Redesigning a minibinder against very short patch repair endonuclease

The starting design is a 65-residue minibinder with three helices, two of which rest against its target, bacterial very short patch repair endonuclease. All structures and changes in binding described here are computed, not measured.

Target: MADTRSPDQRRRIMQSVKQKDTGPEIAVRKKLHSLGYRFRLHGRTLPGRPDLVFPSRKKVIFVHGCFWHGHDCSKGALPKSRLEYWKPKIEANKTRDERNVNELKKAGWDSLVLWQCEVARLDEAIDSVKRFLGPPGRQGSAD

Starting design: PIPTSAMQEKYSEFPDRMEEMGTEEAIEYLEEMLEFMEKNRGRFTDQAAAEKLMGEIRELISILR

Predicted complex (target, then binder):
Amino acid sequence: MADTRSPDQRRRIMQSVKQKDTGPEIAVRKKLHSLGYRFRLHGRTLPGRPDLVFPSRKKVIFVHGCFWHGHDCSKGALPKSRLEYWKPKIEANKTRDERNVNELKKAGWDSLVLWQCEVARLDEAIDSVKRFLGPPGRQGSAD
Amino acid sequence: PIPTSAMQEKYSEFPDRMEEMGTEEAIEYLEEMLEFMEKNRGRFTDQAAAEKLMGEIRELISILR
């Protein structure tokens, strides 16, 4: 039996799959920008393609989904079903995450990870980012 | 009848795409897949496997929320 969904519905689903921005990422990005921080998005040439890049500071921020990156919280729990599929996939993601952070460090970049569950408390997450970054750029070029 | 294996394949291929989509969009996609299977209950080639898959989809949605 063929898929009965309309072409428009299928197109919207495919467009959503191509998006890189997540709800937590957008929330962090908008708040930081309103506070005077300037940055580049999705560092395509950096290990792990960090969500936010601050080139003059040599700092990056990853906004990780708790499930996809295996966070030790309720949202990061593995499904009970199909564990033989999910466990290796999540473990590979965690291994790749560790490698990317190590490669960034070797290249002189500091990295911060913000978890989906932490961003749910946005003010606290932003305070962590401020401590990591320091004050907004004196010239607005802290990108 | 609707091939249960087609639904299983769709679900197995989705995780790579879900990493690139937002959590809310992933939930919406899974809910649409679950709705399709529920509306077509009894029409699948392997009914036991179809019921198991629906349960797996419900579990994943619950975790993502």
């Amino acid at each position: 039996m063929a898929d009965t969904r309309s072409p428009d519905q299928r197109r919207r689903i495919m467009q959503s799959v191509k998006q890189k921005d997540t709800g937590p990422e957008i929330a962090v990005r908008k708040k930081l920008h309103s506070l005077g921080y300037r940055f580049r998005l999705h560092g395509r040439t950096l290990p792990g393609r960090p969500d936010l890049v601050f080139p003059s500071r040599k700092k990056v921020i990853f906004v990780h989904g708790c499930f996809w990156h295996g966070h030790d919280c309720s949202k990061g729990a593995l499904p009970k079903s199909r564990l033989e599929y999910w466990k290796p996939k999540i473990e590979a993601n965690k291994t790749r995450d560790e490698r990317n952070v190590n490669e960034l460090k070797k290249a002189g970049w500091d990295s911060l990870v913000l978890w989906q569950c932490e961003v749910a408390r946005l003010d606290e997450a932003i305070d962590s980012v401020k401590r990591f970054l320091g004050p907004p750029g004196r010239q607005g070029s802290a990108d | 009848p609707i091939p249960t294996s087609a639904m299983q394949e769709k679900y197995s291929e989705f995780p790579d795409r879900m990493e690139e989509m937002g959590t809310e969009e992933a939930i919406e996609y899974l809910e649409e897949m679950l709705e399709f299977m529920e509306k077509n209950r009894g029409r699948f080639t392997d009914q036991a496997a179809a019921e198991k898959l629906m349960g797996e989809i419900r579990e994943l949605i619950s975790i993502l929320r």

On binder helix 1, Pro15, Met18 and Glu19 meet an aromatic patch formed by target Trp68, Tyr85 and Trp86. On helix 3, Glu56 and Glu59 face the target loop from Pro79 to Arg82, while Leu60, Ile63 and Leu64 gather around target Phe67. Every mutation is made in the binder, on the working design, meaning the best one so far.

Problem: What does P15L do in helix 1?

Solution: Predicted affinity increases greatly, and this becomes the working design. Leu15 keeps proline's packing against target Tyr85 and Trp86, gives up Trp68, and gains a backbone hydrogen bond to Tyr85. The binder shifts, losing two salt bridges and the backbone hydrogen bond from its Ser12. Leucine suits a helix better than proline does, which may outweigh those losses.

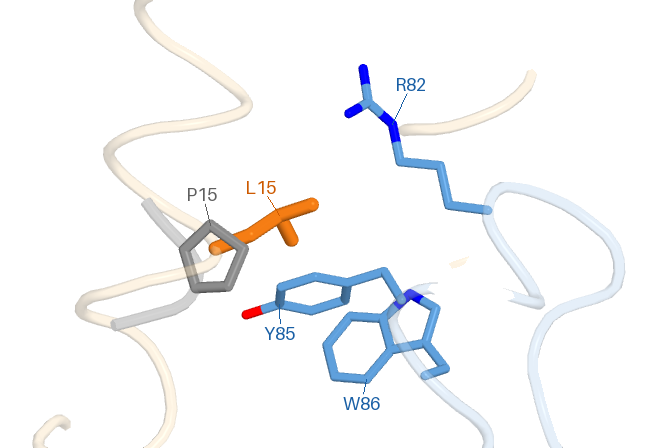
P15L beside target Arg82, Tyr85 and Trp86, with the old side chain gray, the new one orange and target residues blue. In every panel, a dashed line is a polar contact in that particular model; a bond that most other predictions lack is treated as absent in the text.

Problem: How does M18P fare, a turn further along?

Solution: It is predicted to be strongly deleterious. Met18 lies against target Trp68 and Trp86, whereas the mutant has no reliable placement. Proline probably sacrifices that packing and distorts the helix.

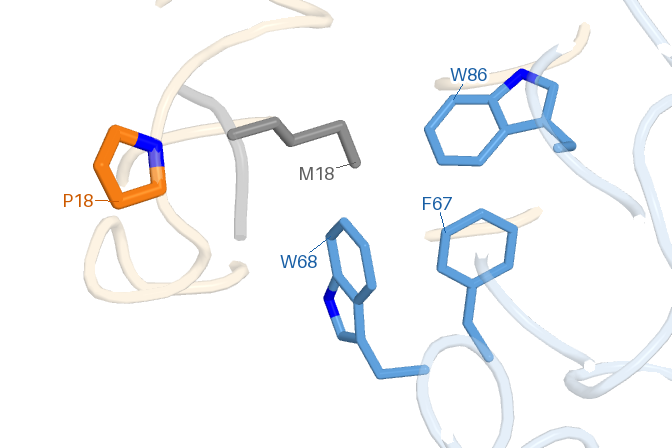
M18P with target Phe67, Trp68 and Trp86.

Problem: What follows from M7R/L15H, both in helix 1?

Solution: The design scores far below the working design, and its position is uncertain. Met7 has no stable target contact, while Leu15 meets target Tyr85 and Trp86. The more polar histidine may suit those rings poorly, but neither mutation is tested alone.

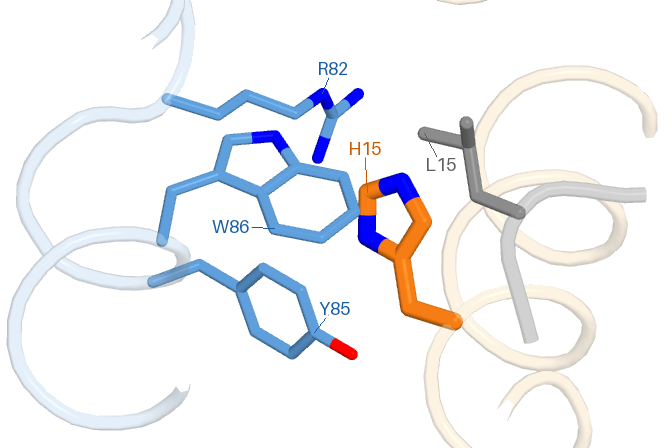
L15H with target Arg82, Tyr85 and Trp86.

Problem: What about K10D/E25M, in helices 1 and 2?

Solution: Predicted affinity is much lower. Neither original residue steadily touches the target. In a different binding arrangement, Asp10 engages target Pro79, Lys80, Ser81 and Arg82, and Met25 meets target Trp68. These new contacts seem to displace a better arrangement.

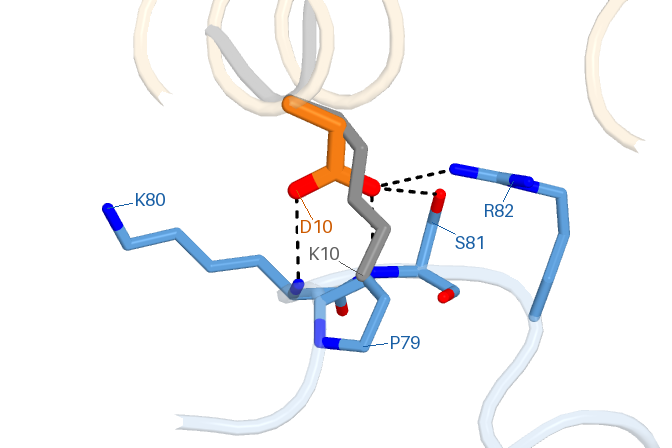
K10D with target Pro79, Lys80, Ser81 and Arg82.

Problem: How does E56S in helix 3 compare?

Solution: Predicted affinity decreases. Glu56 rests on target Ser81 and forms a salt bridge with Arg82, while serine only hydrogen-bonds to Ser81. The binder shifts, and its Tyr11 and Ser12 also lose target Arg82, suggesting that holding this arginine matters.

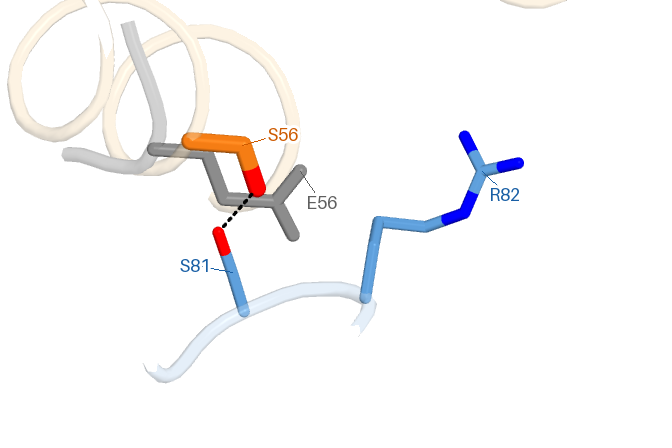
E56S with target Ser81 and Arg82.

Problem: What does E32V do in helix 2?

Solution: It is predicted to be deleterious. The binder shifts, but neither side chain has a lasting target contact, so the contacts leave this unexplained.

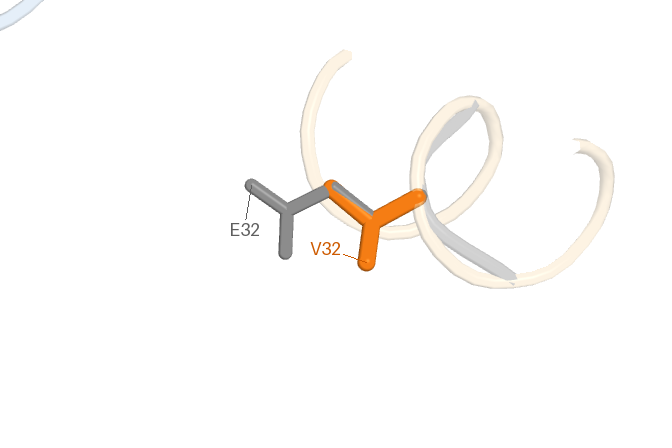
E32V, with no target residue close enough to draw.

Problem: What happens with L60F in helix 3?

Solution: Predicted affinity decreases sharply. Leu60 sits against target Trp86, and with phenylalanine no dependable complex emerges. The rigid ring may be too bulky here.

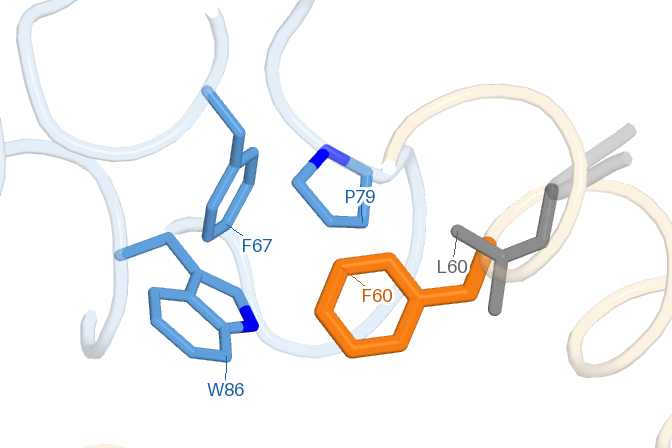
L60F with target Phe67, Pro79 and Trp86.

Problem: How does Y29R in helix 2 fare?

Solution: Predicted affinity is higher, so Y29R joins P15L in the working design. The binder shifts, but neither tyrosine nor arginine consistently touches the target, and no direct contact accounts for the gain.

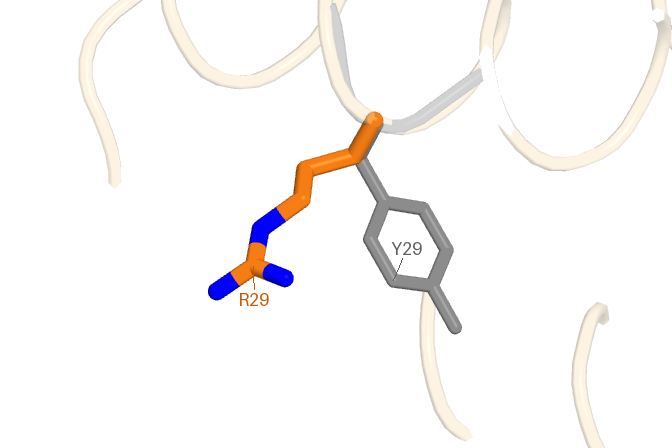
Y29R, with no target residue close enough to draw.

Problem: What does G22T do in the loop between helices 1 and 2?

Solution: It scores below the working design. Gly22 only grazes target Gln19, and threonine makes no stable contact. The turn may need a backbone shape that glycine adopts more easily.

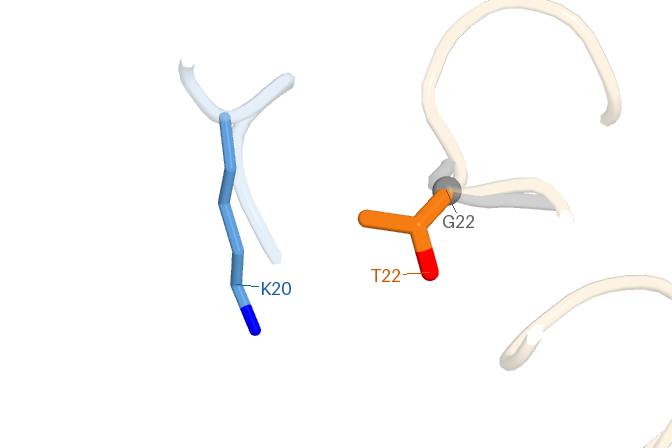
G22T with target Lys20.

Problem: What comes of E56F/E59D in helix 3?

Solution: The pair is predicted to be highly deleterious, leaving the binder's placement unclear. Phenylalanine cannot keep Glu56's salt bridge to target Arg82. Glu59 hydrogen-bonds to the backbone of target Lys80 and Ser81 and to the Ser81 side chain, which the shorter aspartate may not reach. Either change could be responsible.

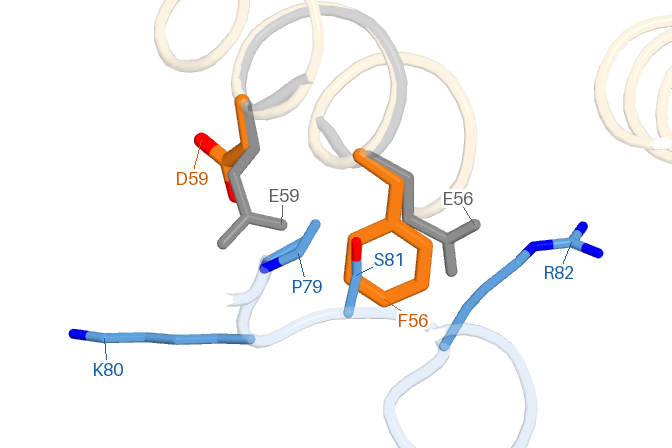
E56F/E59D with target Pro79, Lys80, Ser81 and Arg82.

Problem: What does E56S do with binder Arg29 present?

Solution: Predicted affinity is again lower. Ser56 hydrogen-bonds to target Ser81 but loses the salt bridge to Arg82. No other binder residue loses a contact this time, which strengthens the case for glutamate's own contribution.

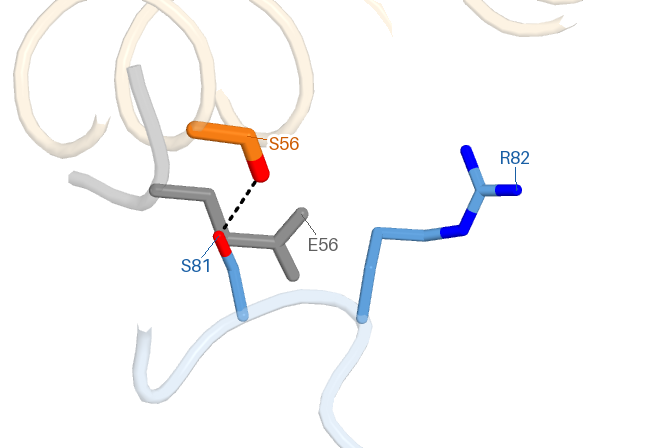
E56S beside target Ser81 and Arg82.

Problem: How does I63F compare, near the end of helix 3?

Solution: It scores far below the working design. Phe63 retains isoleucine's contacts with target Phe67 and Pro79 and adds Lys75 and Ala77, while binder Ser62 gains a backbone hydrogen bond to target Lys75. The added contacts do not explain the drop, though the larger ring might fit with strain.

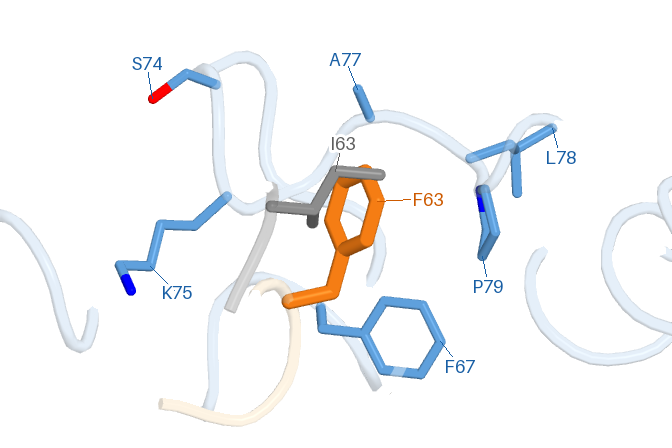
I63F with target Phe67, Lys75, Ala77 and Pro79.

Problem: What about the neighboring L64V?

Solution: It is predicted to be neutral, and the working design keeps leucine. Both side chains touch target Phe67, so a smaller hydrophobic group appears sufficient.

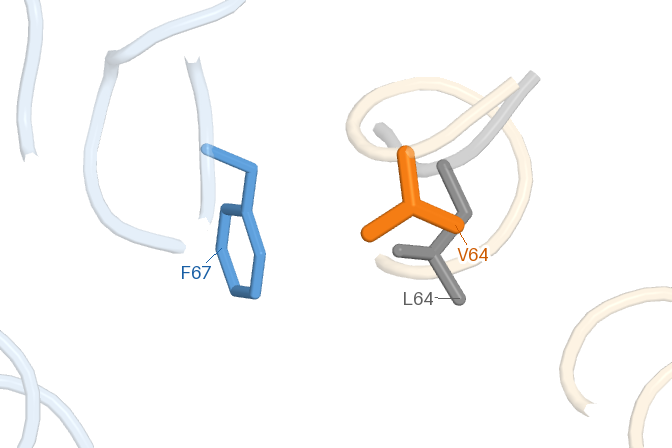
L64V with target Phe67.

Problem: What does M18V do in helix 1?

Solution: Predicted affinity decreases. Methionine reaches target Trp68 and Trp86, but valine reaches only Trp68. Binder Ser12 also loses its hydrogen bond to target Arg82. Gains elsewhere, including a salt bridge from binder Glu19 to target Arg96, apparently do not compensate.

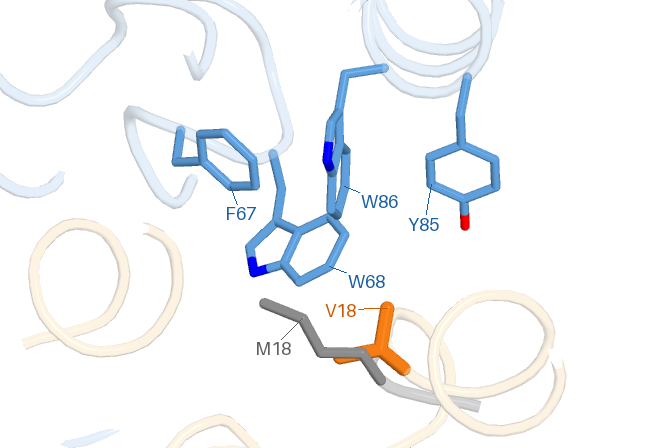
M18V with target Phe67, Trp68, Tyr85 and Trp86.

Problem: How does L15I fare in the same helix?

Solution: It is predicted to be beneficial and enters the working design. Like leucine, isoleucine lies against target Tyr85 and Trp86 and makes a backbone hydrogen bond to Tyr85. Its branching may fit the rings better, though the contacts show no difference.

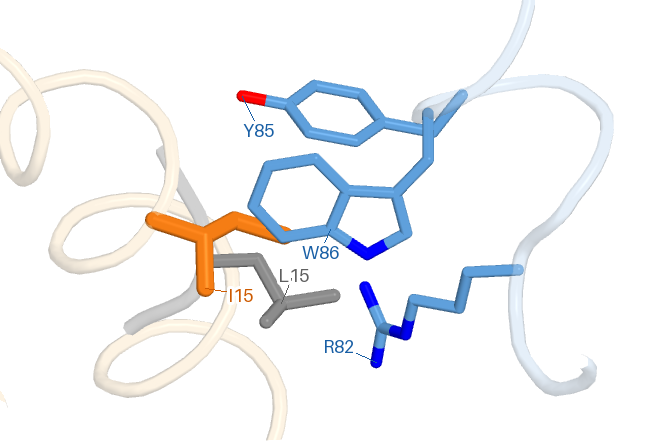
L15I with target Arg82, Tyr85 and Trp86.

Problem: What follows from L60Q in helix 3?

Solution: Predicted affinity is far lower, with no trustworthy arrangement of the complex. Leu60 now touches target Phe67 and Trp86, and a polar amide is probably costly to bury against those rings.

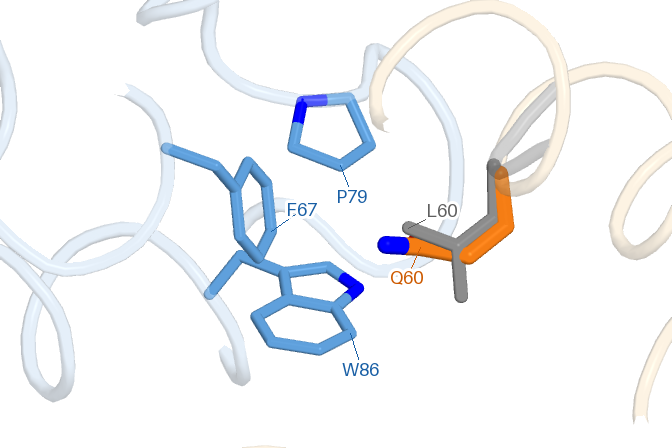
L60Q with target Phe67, Pro79 and Trp86.

Problem: What happens with E59R, one position earlier?

Solution: It is predicted to be strongly deleterious, and the binder cannot be placed with confidence. Glu59 accepts hydrogen bonds from target Lys80 and Ser81. Arginine is a longer, positively charged donor, so it likely cannot fill that role.

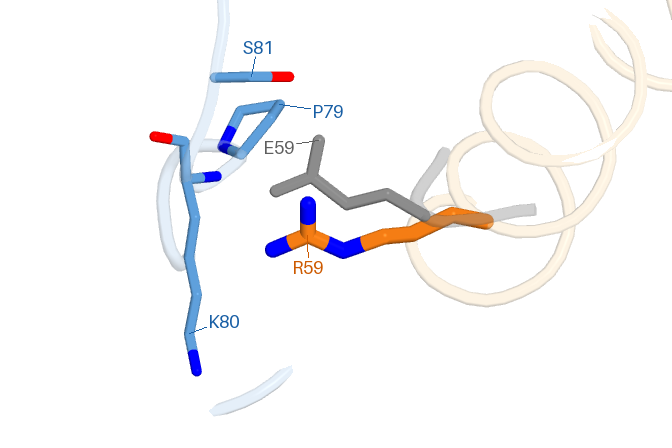
E59R with target Pro79, Lys80 and Ser81.

Problem: What does E24L/E28F do in helix 2?

Solution: The design scores above the working design and replaces it. Neither glutamate has a stable target contact. After a shift, Leu24 rests on target Lys20 and Asp21, with a backbone hydrogen bond to Asp21, and Phe28 nestles among target Arg5, Arg10, Ile13 and Met14. Binder Thr23 gains hydrogen bonds to target Asp21 and Gln116, and binder Met18 reaches target Phe67. The hydrophobic pair appears to bring helix 2 into the interface, though their separate contributions are unknown.

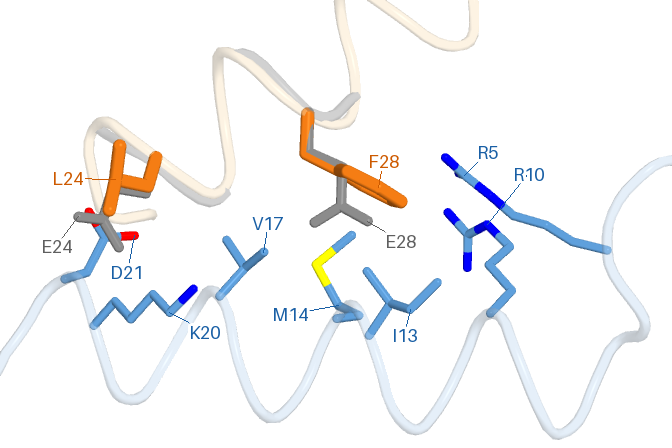
E24L/E28F with target Arg5, Arg10, Ile13, Met14, Lys20 and Asp21.

The best design overall carries P15I/E24L/E28F/Y29R. Its predicted affinity is much higher than the starting design's, and its interface is modelled with confidence.

Final design: PIPTSAMQEKYSEFIDRMEEMGTLEAIFRLEEMLEFMEKNRGRFTDQAAAEKLMGEIRELISILR

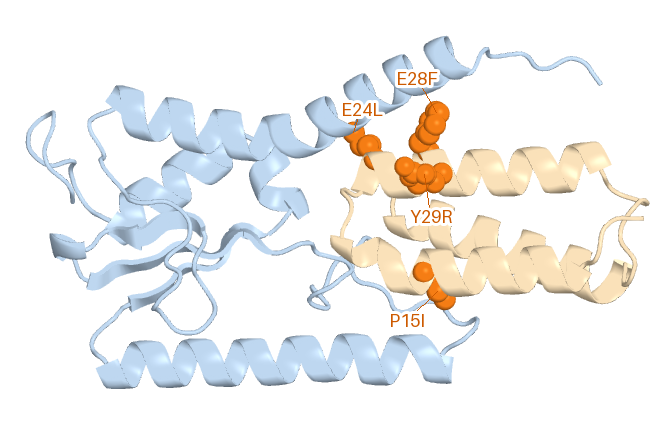
The final complex, with the target pale blue, the binder pale orange and side chains that differ from the start as orange spheres.

The predictions favor a binder that covers target Phe67, Trp68, Tyr85 and Trp86 with nonaromatic hydrophobic side chains: isoleucine at 15, the long methionine at 18, leucine at 60, isoleucine at 63, and leucine or valine at 64. They also favor glutamates at binder positions 56 and 59, the first pairing with target Arg82 and the second accepting hydrogen bonds from target Lys80 and Ser81. Binder Leu24 and Phe28, taken together, extend the interface to the target's N-terminal region.

Binder Gly22 and Glu32 are worth keeping, and the latter forms a salt bridge with target Arg10 in the final model. Binder Arg29 is favored for unclear reasons, ending up against target Met14 but near the like charges of target Arg10 and Lys18. In the binder, the predictions argue against proline at 15 or 18, valine at 18, phenylalanine at 60 or 63, a polar amide at 60, and removing or reversing the negative charges at 56 and 59.